# Mutating a nanobody against a bacterial DUF4404 domain-containing protein

The target was a bacterial DUF4404 domain-containing protein: MIQNTLNKIEERLKKTETVTEENRSELLNLVSELKGEIEELSKTHTEHAESITGFAAISTREATRQEKNPALLQLSIDGLAASVEGFETSHPTLVGVVNRICSMLANLGI

The starting nanobody, numbered sequentially along its chain, was: DVQLQESGGGLVQAGGSLRLSCAASGSVSSFFSSGWWRQAPGKEREFVARITRDGTTTLADSVKGRFTISIDSAENTLALQMNRLKPEDTAVYYCFAVHRGLYWGQGTQVTVSS

A model of the two together, with the target as the first chain:
Amino acid sequence: MIQNTLNKIEERLKKTETVTEENRSELLNLVSELKGEIEELSKTHTEHAESITGFAAISTREATRQEKNPALLQLSIDGLAASVEGFETSHPTLVGVVNRICSMLANLGI
Amino acid sequence: DVQLQESGGGLVQAGGSLRLSCAASGSVSSFFSSGWWRQAPGKEREFVARITRDGTTTLADSVKGRFTISIDSAENTLALQMNRLKPEDTAVYYCFAVHRGLYWGQGTQVTVSS
């Protein structure tokens, strides 16, 4: 479920032709970090971990598709950013990783 | 979970105005963002307007200058003021809210007669 979704994000990033090699490498590193952070979060906040993972998947798909839908990408990135609100003090690394992913995905949709 | 309910839809003549409201089970002012999408018959759902918690608004080009999005904190509603309506604005209007998840209302029909 969560792990399968995160693996699908990685596979899409590895195969997509809509990103530079530099961006692919950095996004894959961030998703790898996200997997560790989500594993820890899911022990105590399962529904939040599921939300973060789901929005990450949607926003990655929308940011890497050939025909972009800017409004749908923005909606999905809003969801990803909102999904970590409240964890700034307790899970600062998770919030940092998610915010960096949001920034990179937003730049891909331009 | 956030529950959303639209109201204020109906039939209006071209050139007229209509105000949609979206009531929420949570505090509308606390949502990361909220807004409206619409779906005309046979078309995909399209973006109309978005407002973030800090009050920043974004409107689709097709409605800029005619529609205004706002939050009414006293009534705890999201509002869409629609002026100078055109037959092309005919659609089901859905409000949305982003608050740890994405939530949609059930929609309200707006019909603009020529």
């Amino acid at each position: 479920m969560i792990q399968n979704t995160l693996n699908k994000i990685e596979e899409r990033l590895k195969k997509t032709e809509t990103v530079t090699e530099e961006n692919r490498s950095e996004l894959l590193n961030l998703v790898s970090e996200l997997k560790g952070e989500i594993e820890e979060l899911s022990k105590t906040h399962t529904e939040h971990a599921e939300s973060i993972t789901g929005f990450a998947a949607i926003s990655t798909r929308e940011a890497t598709r050939q025909e972009k839908n800017p409004a749908l990408l923005q909606l999905s990135i809003d969801g990803l950013a909102a999904s970590v609100e409240g964890f700034e003090t307790s899970h600062p690394t998770l919030v940092g990783v998610v915010n960096r992913i949001c920034s990179m995905l937003a730049n891909l949709g331009i | 979970d956030v529950q959303l309910q639209e109201s204020g839809g109906g039939l209006v003549q071209a050139g007229g105005s209509l105000r949609l409201s979206c009531a929420a089970s949570g505090s509308v002012s606390s949502f990361f963002s909220s807004g409206w999408w619409r779906q005309a018959p046979g078309k995909e759902r399209e973006f109309v307007a978005r407002i973030t918690r800090d009050g920043t608004t974004t409107l689709a080009d097709s409605v800029k200058g005619r529609f205004t999005i706002s939050i009414d904190s006293a009534e705890n509603t999201l509002a869409l003021q629609m002026n100078r309506l055109k037959p092309e604005d005919t659609a089901v209007y859905y409000c949305f809210a982003v608050h740890r998840g994405l939530y949609w209302g059930q929609g309200t029909q707006v019909t603009v007669s020529s």

All structures and binding effects described here were predicted by computation, and none was measured in an experiment.

## R50H and R53K

Both mutations changed the nanobody's CDR2, where R50 lay against target Q74 and formed a salt bridge with target D78, while R53 paired with target E85. The mutant was predicted to be very harmful relative to the starting design. It had no reliable binding pose, perhaps because histidine, shorter than arginine and mostly neutral, could not keep the D78 bridge, though R53K may also have contributed.

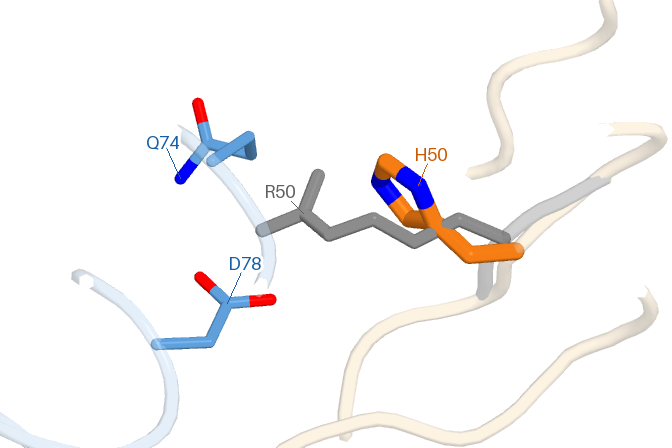
R50H is overlaid on the earlier pose near target Q74 and D78, with the old side chain gray, the new one orange and target residues blue. Dashes in these pictures mark polar contacts in a single prediction; the text counts only contacts that most of the models share.

## F32H and V98I

In CDR1, F32 rested on target D78, A81 and A82, and in CDR3, V98 also touched target D78. Replacing both was computed to be strongly unfavorable. The nanobody could not be placed with confidence. A polar ring may have suited the alanines poorly, or isoleucine may have crowded the aspartate.

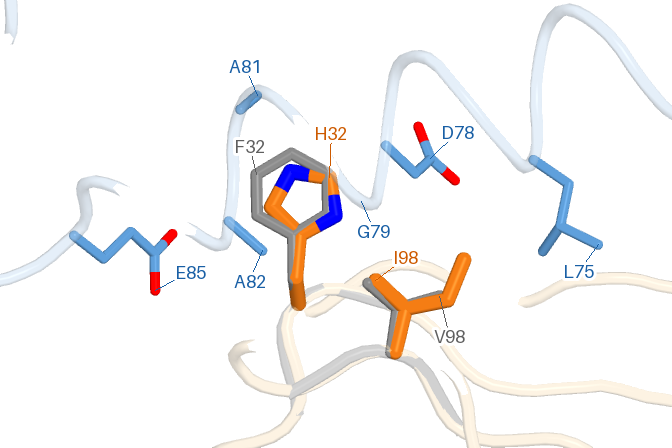
F32H and V98I are overlaid on the earlier pose near target D78, A81 and A82.

## F32S

This mutation alone removed the nanobody's ring from target D78, A81 and A82. The predicted effect was sharply negative. No dependable pose emerged, suggesting that this stretch of helix needed a broad nonpolar cover that serine could not supply.

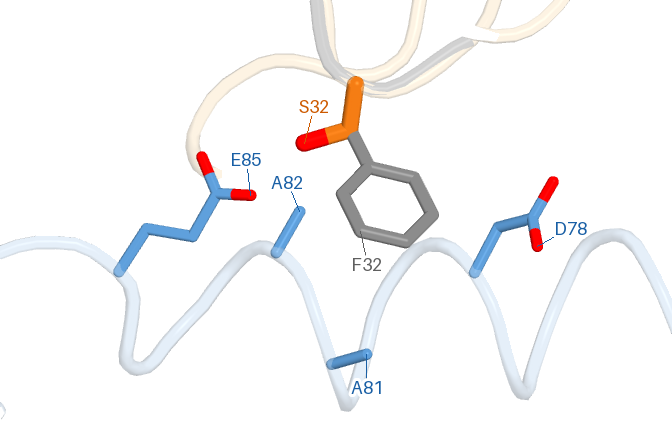
F32S is shown on the earlier pose beside target D78, A81 and A82.

## S33D and R100Q

Nanobody S33 hydrogen-bonded to target D78, while R100 in CDR3 leaned on target H48 and hydrogen-bonded to it and to the backbone of target E85. Together the mutations were predicted to be severely damaging. The pose became uncertain. Repulsion between the new aspartate and target D78 was a plausible cause, although neither mutation was tested alone.

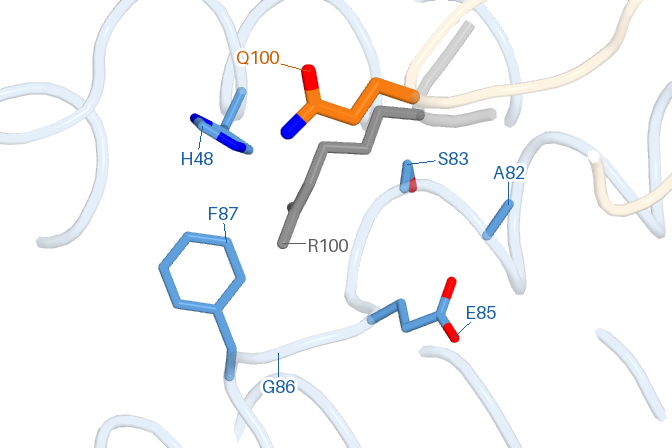
R100Q is shown with target residues including H48 and E85.

## R50Y and F96K

Here the nanobody gave up R50, the partner of target Q74 and D78, and F96, which sat against target L75. This combination was computed to be highly unfavorable, and no convincing complex resulted. Tyrosine could not form a salt bridge, and lysine probably brought a charge into a hydrophobic contact.

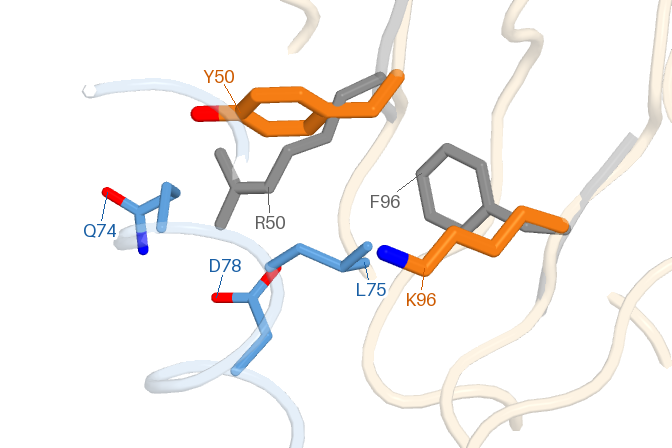
R50Y and F96K are overlaid on the earlier pose near target Q74, L75 and D78.

## S33P and R50T

Nanobody S33 and R50 both made polar contacts with target D78, and R50 also touched target Q74. Mutating them together had a strongly negative predicted effect. The model settled on no clear pose. Proline lacks serine's hydroxyl and threonine lacks arginine's reach and charge, so the target's carboxylate was probably left without partners.

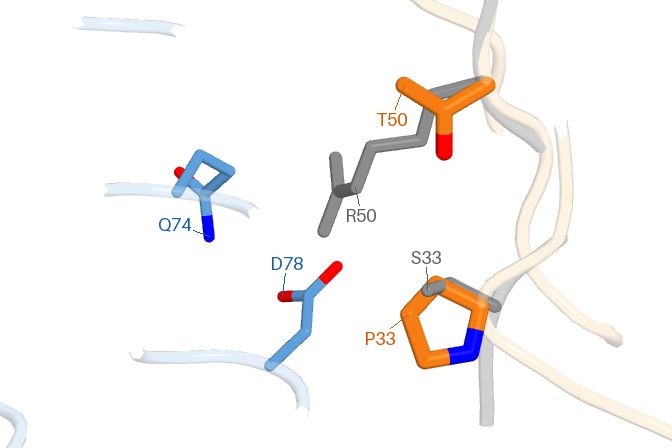
S33P and R50T appear on the earlier pose beside target Q74 and D78.

## V98R and L102M

Within CDR3, V98 touched target D78, and L102 nestled against target F55 and L75. The double mutant was predicted to be very harmful, and its placement was unreliable. Arginine near an aspartate can look attractive, but it may not have fitted in a valine's space. The methionine's share of the loss was unknown.

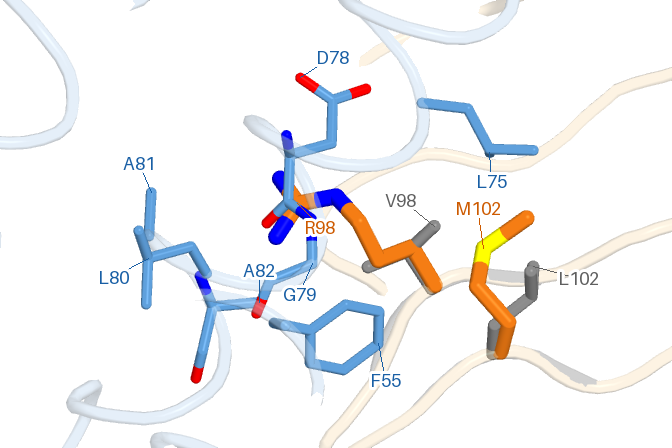
V98R and L102M are overlaid on the earlier pose near target F55, L75 and D78.

## F96W

This mutation enlarged the nanobody ring that contacted target L75. It was computed to be unfavorable, so the starting design remained the current lead. Tryptophan still met that leucine, but the pose shifted, suggesting that the extra bulk did not fit the original arrangement.

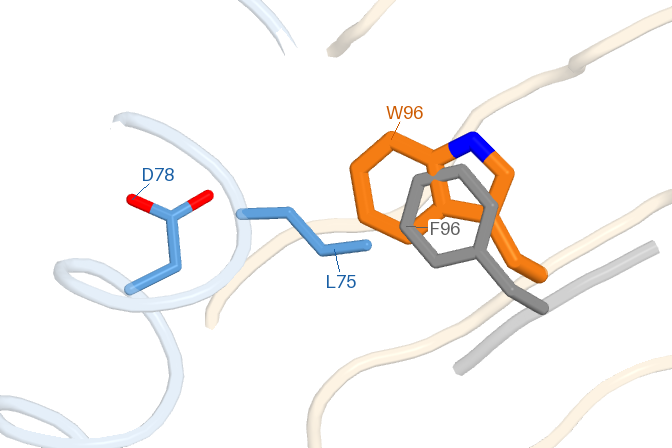
F96W is shown with target L75 and D78.

## R100G and G101E

Nanobody R100 engaged target H48 and the E85 backbone, whereas its neighbor G101 only grazed target F55. The pair of mutations was predicted to be helpful, and this mutant became the current lead.

The new G100 merely brushed target S51, F55, A82 and S83, while nanobody E101 gained a hydrogen bond to target S51. The benefit could have come from that bond, from removing a long side chain that was costly to hold in place, or from both.

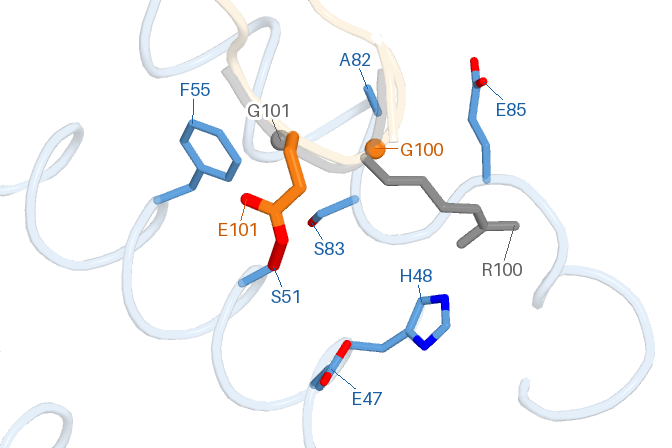
R100G and G101E are shown with target H48, S51, F55 and E85.

## G100H and E101F

The same CDR3 positions changed again, replacing the lightly engaged G100 and the E101 that bonded to target S51. The predicted effect was positive, and both mutations were carried forward.

Nanobody H100 used its backbone to hydrogen-bond to target S51, bonded to the backbone of target A82 and rested against target E85. Nanobody F101 lay on target E47 and S51, while framework W104 lost contact with target L75. Histidine may have filled space that glycine left empty, but this comparison could not divide the credit.

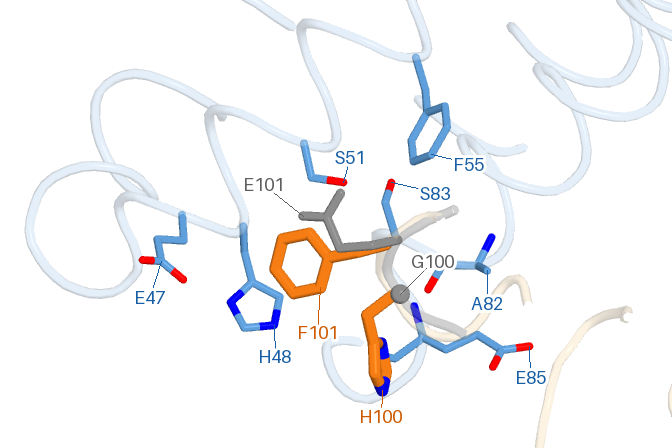
G100H and E101F are shown with target E47, S51, A82 and E85.

## H100R

This mutation restored the nanobody's original arginine in place of the histidine that contacted target S51, A82 and E85. Against the current lead, it was predicted to be severely damaging. Arginine kept the backbone hydrogen bond to target S51 and touched target H48, but lost the A82 and E85 contacts. The compact histidine therefore seemed the better fit in this loop.

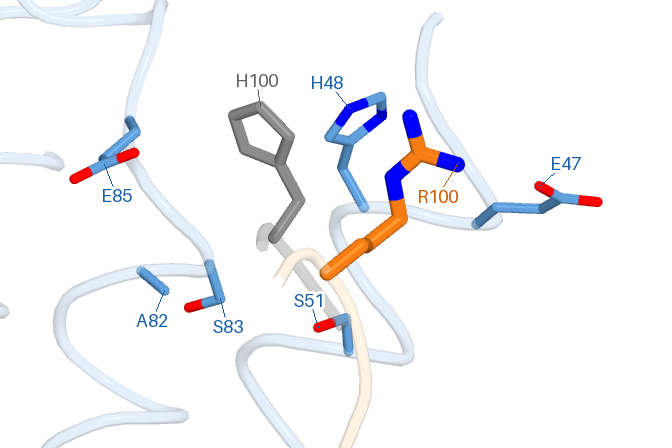
H100R is shown with target H48, S51, A82 and E85.

## L102R

Nanobody L102 sat against the nonpolar side chains of target F55 and L75. Arginine here was computed to be strongly unfavorable. No trustworthy pose was found, probably because burying a charge on a hydrophobic patch strips away its water without supplying a partner.

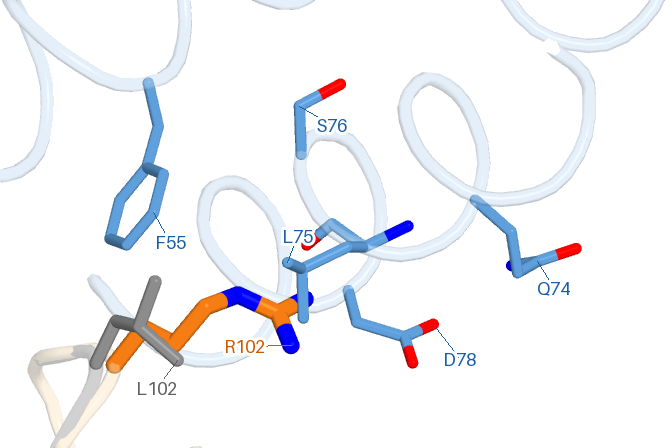
L102R is overlaid on the earlier pose near target F55 and L75.

## H100R and L102W

This mutant replaced nanobody H100, which contacted target S51, A82 and E85, along with L102, which touched target F55 and L75. It was predicted to be harmful, though less so than H100R alone, and was not kept.

Nanobody R100 lay against target H48 and hydrogen-bonded to it. The tryptophan spread over target F55, I58, L75 and S76 and bonded to the L75 backbone. That wider contact may have offset part of the arginine's cost, but L102W was never tested alongside H100.

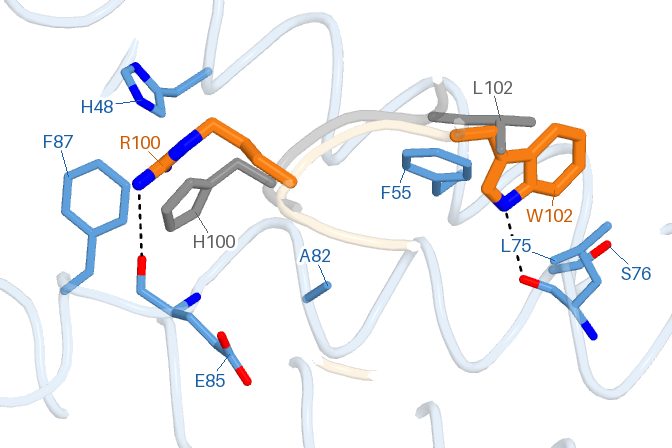
H100R and L102W are shown with target H48, F55, L75 and S76.

## R53V

Valine replaced the CDR2 arginine that formed a salt bridge with target E85. The predicted effect was strongly negative. The binding pose was no longer well defined, pointing to this charge pair as a likely anchor that a short nonpolar side chain could not replace.

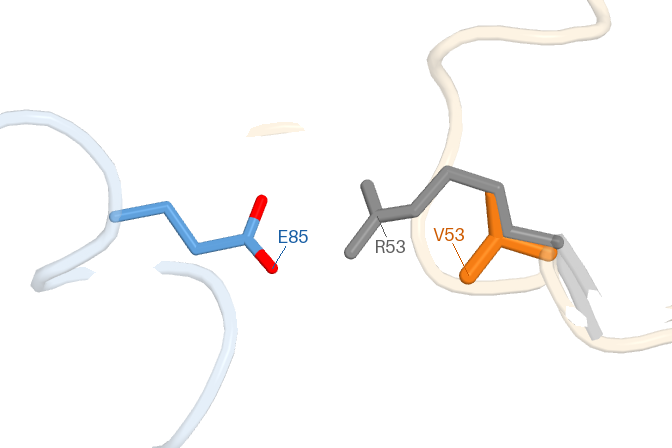
R53V appears on the earlier pose beside target E85.

## F101N

Nanobody F101, which lay on target E47 and S51, became a smaller, polar asparagine. The mutation was predicted to be advantageous and joined the current lead.

Asparagine only skimmed target S51 and F55. Elsewhere, nanobody W104 regained contact with target L75, and nanobody H100 lost its backbone bond to target S51. Removing the ring may have let the loop settle back toward the hydrophobic patch, although the contacts alone did not establish why the trade paid off.

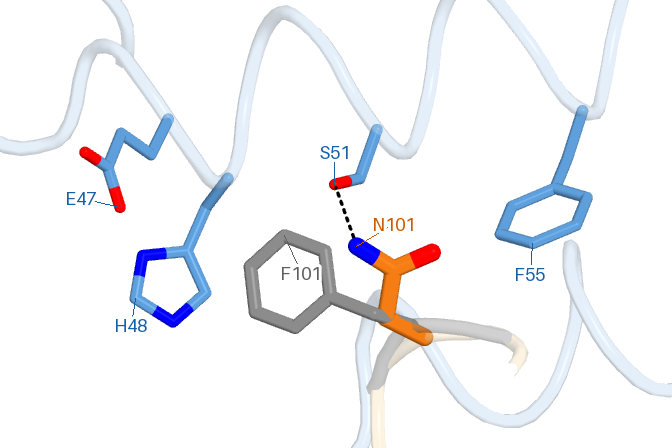
F101N is shown with target E47, H48, S51 and F55.

## H100V and N101L

Aliphatic residues replaced nanobody H100, which contacted the target's A82 backbone and E85, and N101, which hardly reached target S51 and F55. The mutant was computed to be highly unfavorable and was dropped. It yielded no reliable pose. Valine's side chain could not hydrogen-bond as histidine's could, a plausible cause, though leucine may have added to the loss.

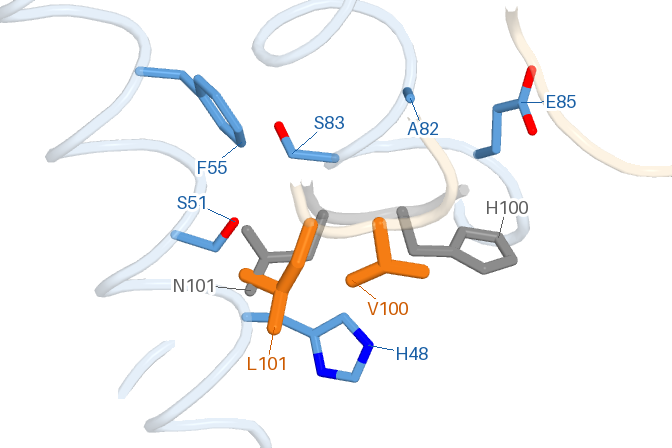
H100V and N101L are shown with target S51, F55, A82 and E85.

## The resulting design

The best design was the F101N mutant, which differed from the start by R100H and G101N. Its predicted interface was confident, and the combined change was computed to be strongly favorable.

Its sequence was: DVQLQESGGGLVQAGGSLRLSCAASGSVSSFFSSGWWRQAPGKEREFVARITRDGTTTLADSVKGRFTISIDSAENTLALQMNRLKPEDTAVYYCFAVHHNLYWGQGTQVTVSS

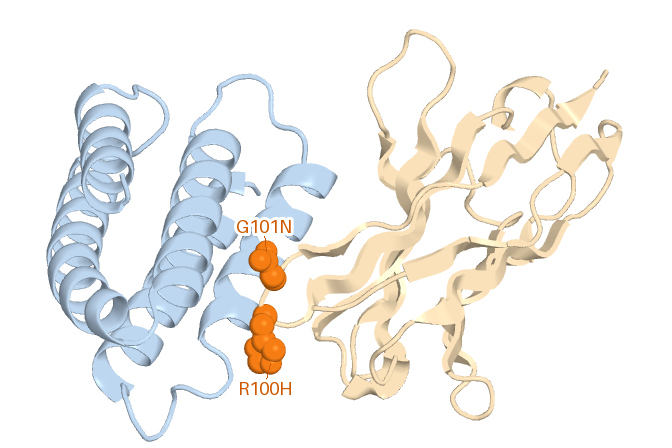
The final complex is shown with the target pale blue, the nanobody pale orange and the side chains that differ from the start as orange spheres.

## What the predictions favored

The predictions favored a binder that combined hydrophobic cover with partners for the target's acidic residues. Nanobody W37, F47, F96, L102 and W104 covered the patch formed by target F55, A71, L72 and L75, while nanobody F32 laid an aromatic ring over target A81 and A82. Nanobody S33 and R50 offered a hydroxyl and a positive charge to target D78, and R53 paired with target E85. Single mutations supported the roles of binder positions 32, 53, 96 and 102. Positions 33 and 50 changed only in double mutants, and the framework residues were never varied.

In CDR3, the preferred combination was histidine at 100, reaching the target's A82 backbone and E85, and a small, polar asparagine at 101. The predictions argued against shrinking binder F32 to serine, removing the charge at 53, enlarging the ring at 96, returning arginine to 100 or putting a charge at 102.